Target, a HEPN domain-containing protein from Nitrospirota: MKERLMQARESMEEAKLLHKEKVGNKLVLAKLYHAMIYCLFALFRIKEIGHLTHADIIERFEKEYVMPGFFDASILKVLRHVYDLTHECDCEHMPVPADDDIRLTMQTAEEFITQTENCFKKM

Starting nanobody, numbered sequentially along its chain: QVQLQESGGGLVQPGGSLRLSCAASGSIDSFSVMGWYRQAPGKQRELVAAIALDGLTNYADSVKGRFTISRDNAKNTVYLQMNSLKPEDTAVYYCTARSRKERYPYWGQGTQVTVSS

Modelled complex:
Amino acid sequence: MKERLMQARESMEEAKLLHKEKVGNKLVLAKLYHAMIYCLFALFRIKEIGHLTHADIIERFEKEYVMPGFFDASILKVLRHVYDLTHECDCEHMPVPADDDIRLTMQTAEEFITQTENCFKKM
Amino acid sequence: QVQLQESGGGLVQPGGSLRLSCAASGSIDSFSVMGWYRQAPGKQRELVAAIALDGLTNYADSVKGRFTISRDNAKNTVYLQMNSLKPEDTAVYYCTARSRKERYPYWGQGTQVTVSS
């Protein structure tokens, strides 16, 4: 769990650096997505992904953390949006994410990491 | 196979207290989430409180500070302490429990809580 939260923070820091240096919004988004996925790995104590897909883990997050109200539905909406953008969907072309989308996703990922860390402090 | 049995409902005056219990029976492991929903006549069922296996809790805004959820993992039992009850808390209260091994949660049959002077 602590290792996964460290990975989430590392991905977040990489995303911030790439964003500041104007490297490209696609790469920034990919790092933000990884940060959020590492939060899920921490919540579910996943050491190895094994048979689970990212879609499976996101569905578990919805059922076990969002529907009971432990996490805000807005985090799930952003996570699913970014999942769709970084994986194949109806469109084979991923548009370059707008700066406003990057800013919202950065804000959401920071909130997600913070709330995940808080889950482990008082349990 | 899994059955949830609620108890502790009843009639109480405004400002009073009740404690609901819900025990799970059958062949079961741990539940990842247990909780309480309620449904008043003519209204949709709403979340009241939830508690995760690791102790994380959530409450509806309308009950924060008045209701306390807890669980006994050894007994697979969830409790709802309801203090400072109001007439608007009148509803059927349903226990829920979710296992990671199942897609759908289990539901109890419900227990009536009536708050009336």

All structures and binding effects described here were predicted by computation, and none was measured.

## Design 1: S32Y

With S32Y in CDR1, the nanobody ranked lower than the starting sequence, which remained the template (the best design so far). Tyrosine adds a large aromatic ring, but neither version could be placed reliably on the target, so no contact explained the drop.

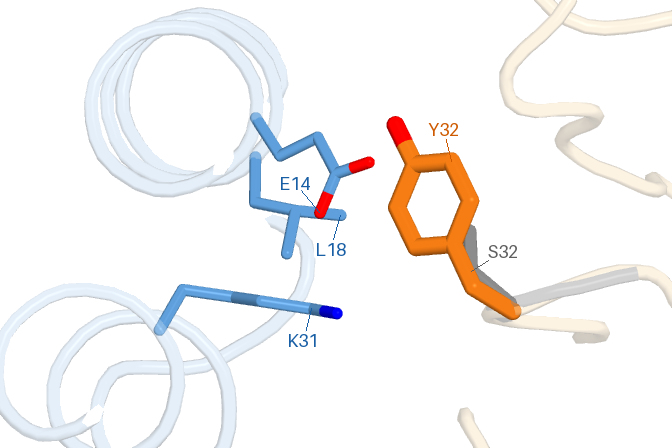
S32Y near target E14, L18 and K31, with the old binder laid onto the new pose, the old side chain gray, the new one orange and target residues blue. Throughout, dashed lines are the polar contacts of just the one model drawn; the discussion ignores those that don't recur across predictions.

## Design 2: A52L and D54E

Predicted affinity fell with the CDR2 edits A52L and D54E. One enlarged a hydrophobic side chain and the other lengthened an acid. The binding position stayed uncertain, leaving the cause open, and the template was kept.

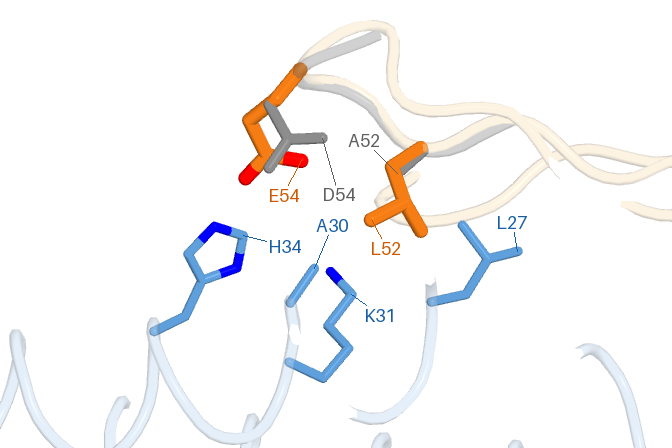
A52L and D54E near target L27, A30, K31 and H34, with the old binder laid onto the new pose.

## Design 3: R98Y and R100V

The CDR3 pair R98Y and R100V scored below the template and was dropped. Two positive charges gave way to an aromatic ring and a small branched side chain, without producing a trustworthy complex to interpret.

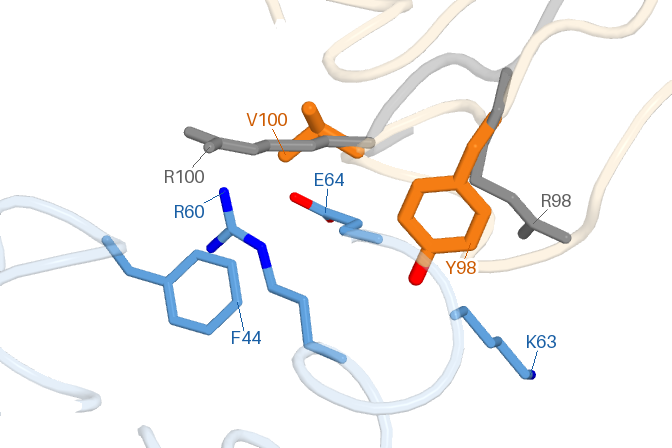
R98Y and R100V with target F44, R60, K63 and E64.

## Design 4: R98D

R98D made the nanobody less likely to bind, by the model. Reversing this CDR3 charge left the interface as uncertain as before, and the edit was discarded.

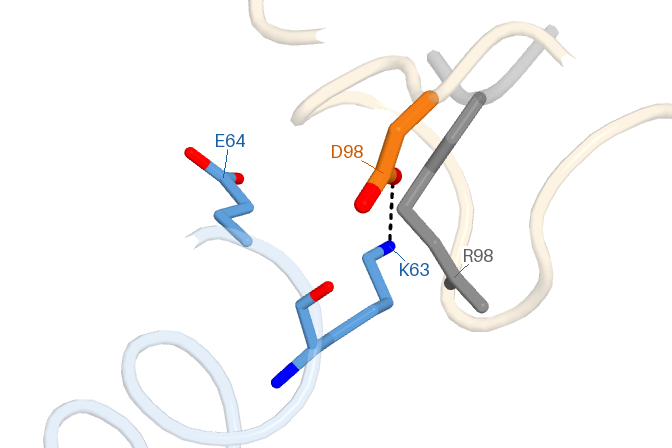
R98D with target K63 and E64.

## Design 5: V33L

V33L in CDR1 ranked lower, so the starting sequence stayed the template. Leucine is slightly larger than valine and branches farther from the backbone, but there were no dependable contacts against which to judge that shape.

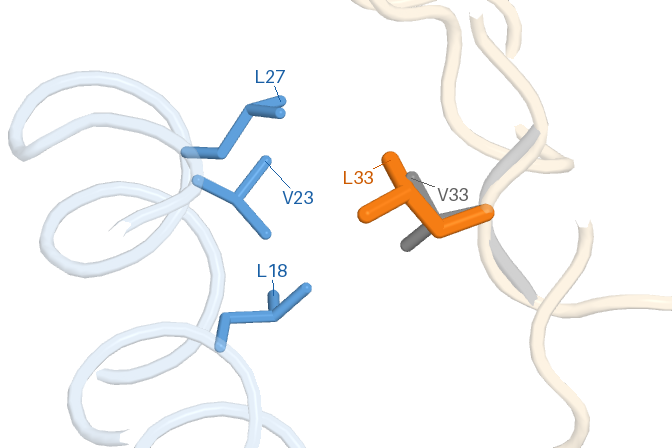
V33L near target L18, V23 and L27, with the old binder laid onto the new pose.

## Design 6: D54E and P105D

Predicted affinity rose sharply with D54E in CDR2 and P105D in CDR3, and this design became the template. The nanobody now had a well-defined position on the target. Its E54 lay against target M123, while its D105 made no consistent contact. Replacing proline frees the backbone and may have let CDR3 settle, but the gain could not be assigned to either edit alone.

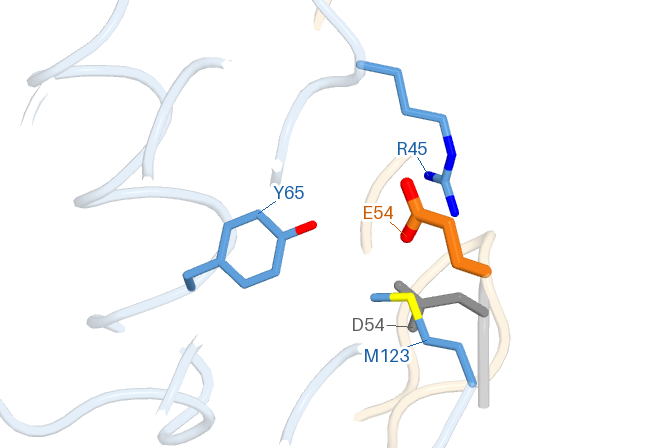
D54E with target R45, Y65 and M123.

## Design 7: T57G and R103K

T57G in CDR2 with R103K in CDR3 scored far below the template and was rejected. Binder T57 had only grazed target F70, whereas binder R103 had formed a salt bridge with target D56. After the edits, the complex was no longer well defined. Lysine keeps the charge but lacks arginine's reach and broad hydrogen-bonding group, and glycine can loosen a loop, so either might have contributed.

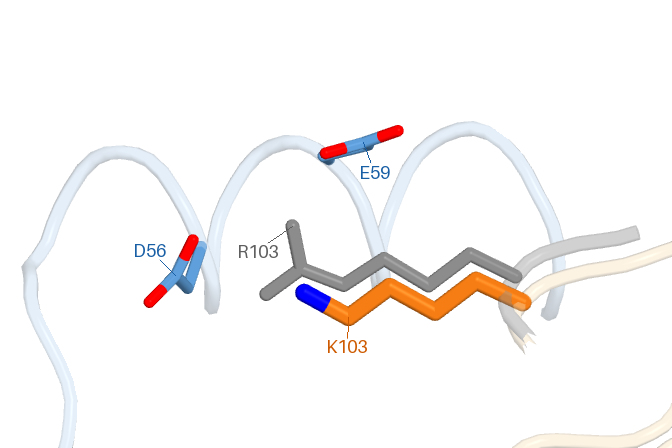
R103K with target D56 and E59.

## Design 8: S30I and Y104G

S30I in CDR1 and Y104G in CDR3 ranked far lower and were not kept. Neither position touched the target consistently, before or after, yet binder R100 lost its packing against target R60. This suggested an indirect effect, perhaps because the Y104 ring had supported the shape of CDR3.

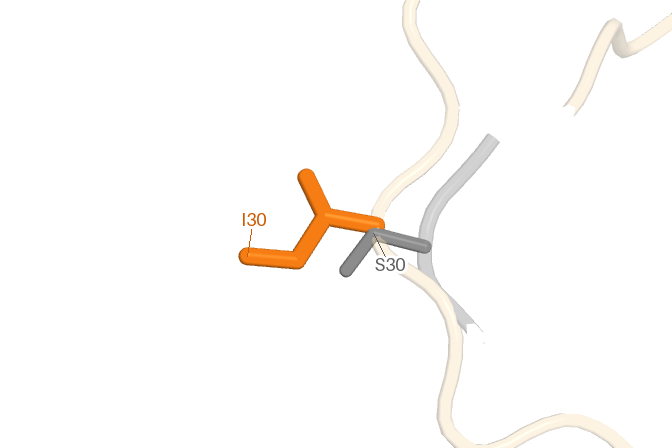
S30I, with no target residue close enough to be drawn.

## Design 9: A52L, L56V, T57I and R100E

Predicted affinity fell steeply with A52L, L56V and T57I in CDR2 and R100E in CDR3, so the template stood. Binder A52 and T57 had touched target F70, and binder L56 had nestled against target Y65, F70 and C119. Binder R100 had rested on target F44 and R60 and formed a salt bridge with target E64.

The variant had no reliable placement. Valine may have been too short for the hydrophobic patch, and glutamate may have repelled target E64, but the four edits could not be separated.

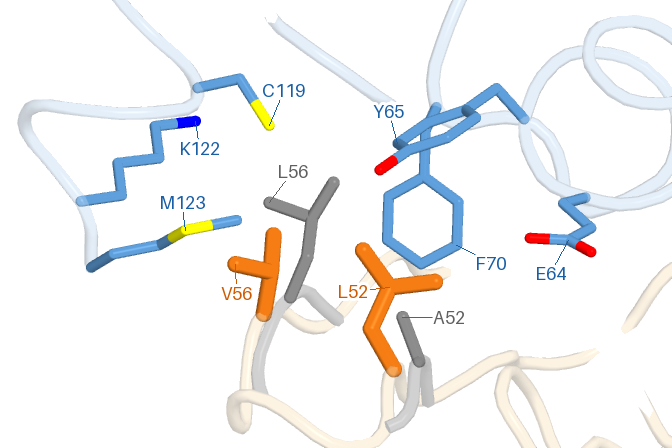
L56V and A52L with target E64, Y65, F70, C119, K122 and M123.

## Design 10: A50D and I51L

The CDR2 edits A50D and I51L made binding far less likely, by the model, and were dropped. Binder A50 had sat against target P68 and F70, with binder I51 just brushing that same phenylalanine. The modelled complex then became uncertain. Burying a charge against nonpolar rings is costly, which made the aspartate the likelier cause, though it was not tried alone.

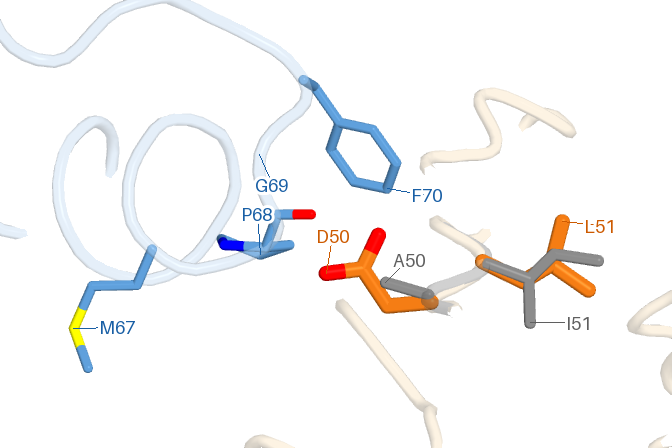
A50D and I51L near target M67, P68, G69 and F70, with the variant laid onto the earlier design's pose.

## Design 11: E54D, R98Y, R100H and E102D

E54D in CDR2, together with R98Y, R100H and E102D in CDR3, scored about level with the template, which was retained. Binder D54 still touched target M123, and position 102 stayed out of steady contact. Binder Y98 spread across target K63 and E64, where arginine had touched only K63, and binder D105 gained a salt bridge with that lysine.

Binder H100 still met target R60, but the packing against target F44 and E64 and the salt bridge to E64 were gone. Gains and losses may have cancelled.

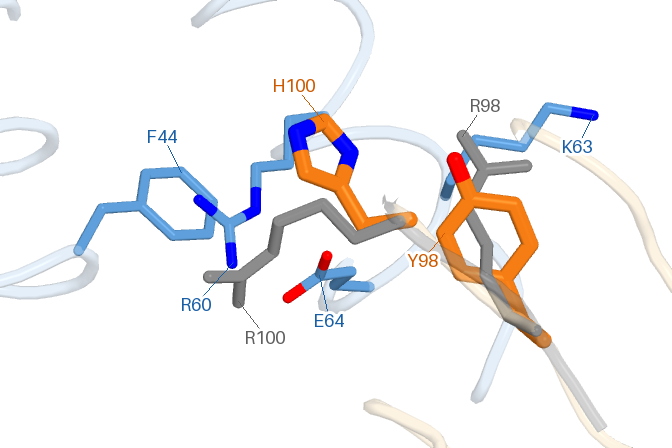
R98Y and R100H with target F44, R60, K63 and E64.

## Design 12: A50V, T57G, R98K and R100K

A50V and T57G in CDR2, with R98K and R100K in CDR3, ranked lower and were set aside. The nanobody moved to a different surface. Its V50 and G57 left target F70 and grazed target V23, while its K98 and K100 formed salt bridges with target E21 and E14, respectively. These new charge pairs apparently did not make up for the interface left behind.

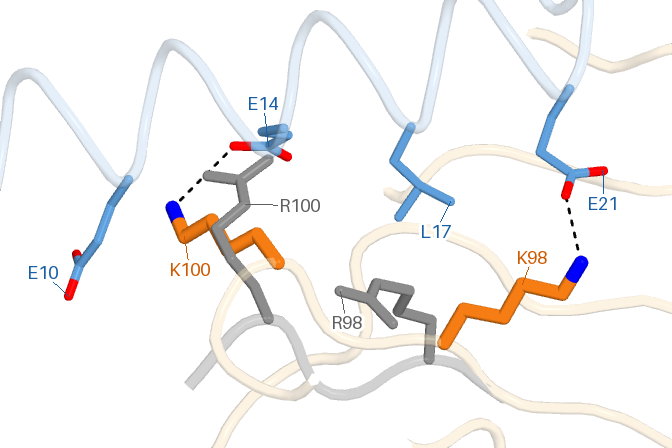
R98K and R100K near target E10, E14, L17 and E21, with the old binder laid onto the new pose.

## Design 13: S32Y, T57W, R98Y and R100F

Predicted affinity rose with S32Y, T57W, R98Y and R100F, spread over all three CDRs, and this design became the template. Binder S32 had hydrogen-bonded to target E64, whereas Y32 lay against target E64 and Y65 and hydrogen-bonded to the latter. Binder W57, despite its size, still only brushed target F70.

As in design 11, binder Y98 covered target K63 and E64, and binder D105 paired with that lysine. Binder F100 gave up arginine's salt bridge to target E64 but fitted against target L52, D56 and R60, and no longer put a positive charge beside R60. Broader packing and less repulsion plausibly helped, although no edit was isolated. S32Y had ranked lower in design 1, on a template with no settled interface.

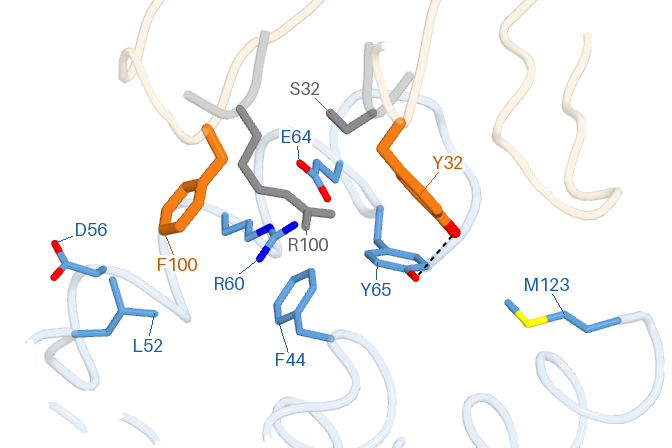
S32Y and R100F with target F44, L52, D56, R60, E64, Y65 and M123.

## Design 14: A50N, L56T, N58M and F100I

A50N, L56T and N58M in CDR2, plus F100I in CDR3, scored far below the template and were discarded. The model could no longer place the nanobody with confidence. Binder A50 and L56 had offered nonpolar surfaces to target F70, and both became polar. Methionine could not reproduce the hydrogen bond from binder N58 to the target P68 backbone, and isoleucine lacked the flat ring that had met target R60. Any of these losses could have mattered.

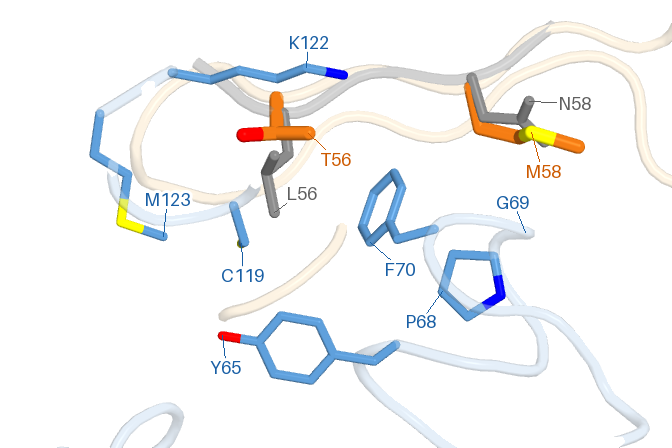
L56T and N58M near target Y65, P68, G69, F70, C119, K122 and M123, with the variant laid onto the earlier design's pose.

## Design 15: S30I and Y104P

By the model, S30I in CDR1 with Y104P in CDR3 was far less likely to bind, and the template stayed. Neither original residue had a steady target contact, yet the predicted complex became unreliable. Proline may have distorted CDR3. However, this design and design 8 both introduced I30 and removed Y104, so either position could have been responsible.

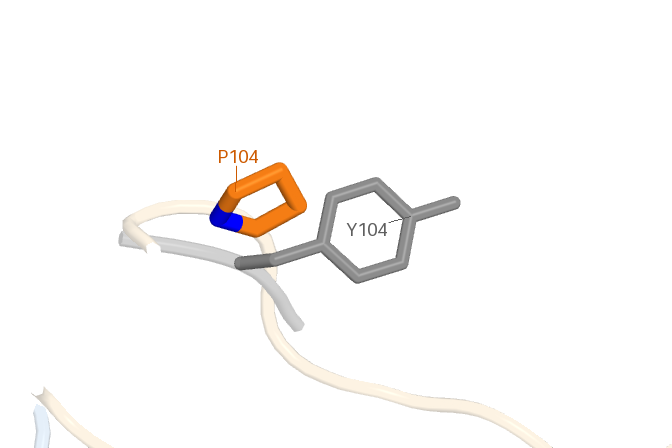
Y104P, with the variant laid onto the earlier design's pose and no target residue close enough to be drawn.

## Design 16: A52L

A52L alone, in CDR2, ranked higher and became the template. Alanine had touched target F70, while leucine reached both F70 and Y65, probably filling space beside the two rings. That apparently outweighed some rearrangement, as binder V33 lost contact with target F70 and binder L56 with target Y65 and C119. The same edit had appeared in lower-ranked designs 2 and 9, but with other edits and on other templates.

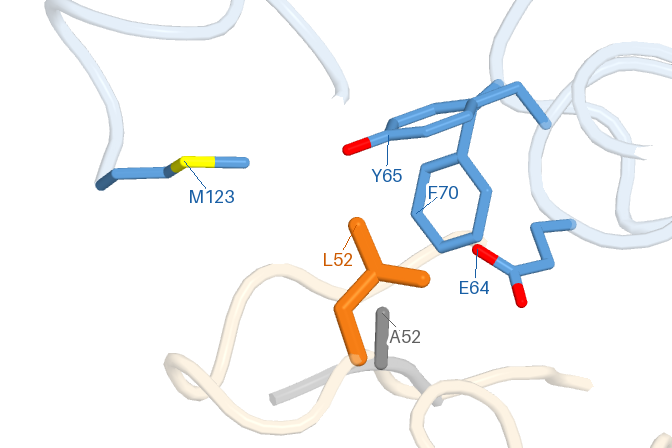
A52L with target E64, Y65, F70 and M123.

## Design 17: Y32Q, E54Y, F100Y and D105Q

Predicted affinity fell sharply with Y32Q, E54Y, F100Y and D105Q, and none was carried forward. Binder Q32 kept contact with target E64 but lost the packing and hydrogen bond to target Y65. Binder Y54 still touched target M123 and lay against target R45, but could not keep the salt bridge that E54 had by then formed with it.

Binder Y100 held target R60 but lost target L52 and D56, and binder Q105 merely grazed target K63 where aspartate had made a salt bridge. The drop may have reflected these losses combined.

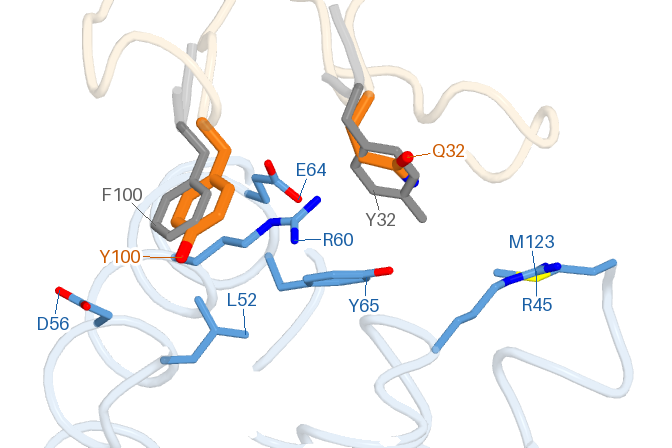
Y32Q and F100Y with target R45, L52, D56, R60, E64, Y65 and M123.

## Design 18: N58T

N58T in CDR2 scored below the template and was not adopted. Threonine still rested against target G69 and F70 but lost asparagine's hydrogen bond to the target P68 backbone, probably because its hydroxyl could not reach as far as the amide. Binder D105 also lost its packing against target K63.

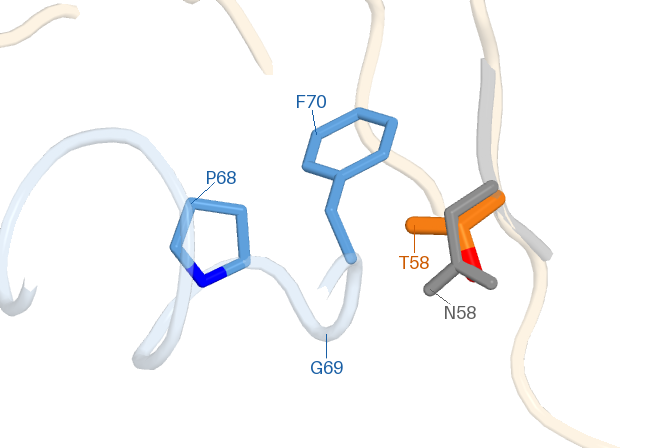
N58T with target P68, G69 and F70.

## What this target wants

Design 16 was the best overall and ranked far above the start, with a confidently modelled interface. It carried S32Y, A52L, D54E, T57W, R98Y, R100F and P105D.

Final sequence: QVQLQESGGGLVQPGGSLRLSCAASGSIDSFYVMGWYRQAPGKQRELVAAILLEGLWNYADSVKGRFTISRDNAKNTVYLQMNSLKPEDTAVYYCTAYSFKERYDYWGQGTQVTVSS

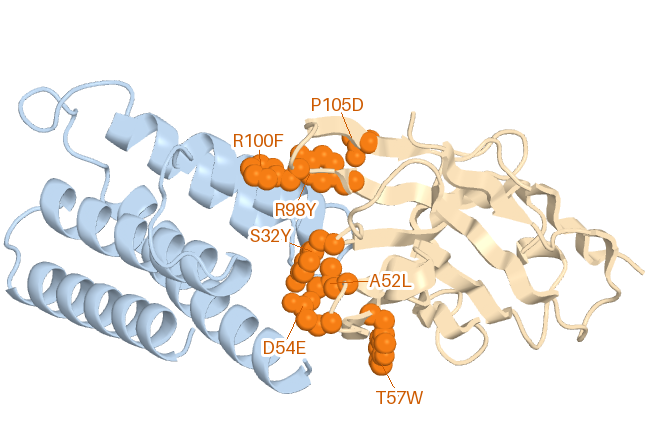
The whole final complex, with the target pale blue, the binder pale orange and side chains that differ from the start as orange spheres.

The predictions favor a hydrophobic core around target Y65 and the loop holding P68 and F70. The binder covered it with small A50, leucines at 52 and 56, V33 and framework L47, while binder N58 hydrogen-bonded to the loop's backbone. Single edits supported leucine over alanine at 52 and asparagine over threonine at 58.

Along the target's helical stretch from D56 to Y65, the predictions favor aromatic binder residues: Y32 against E64 and Y65, Y98 against K63 and E64, and F100 against D56, R60 and the target's nearby L52. They also favor complementary charges, with binder E54, R103 and D105 pairing with target R45, D56 and K63, respectively. These preferences came from grouped edits and are less certain.

The predictions argue against polar or charged residues at binder 50, shortening binder L56, swapping binder R103 for lysine, and neutralizing the acids at binder 54 and 105, though each was tried only alongside other edits. They also favor leaving binder S30 and Y104 alone, since changing them together was costly even though neither steadily touched the target.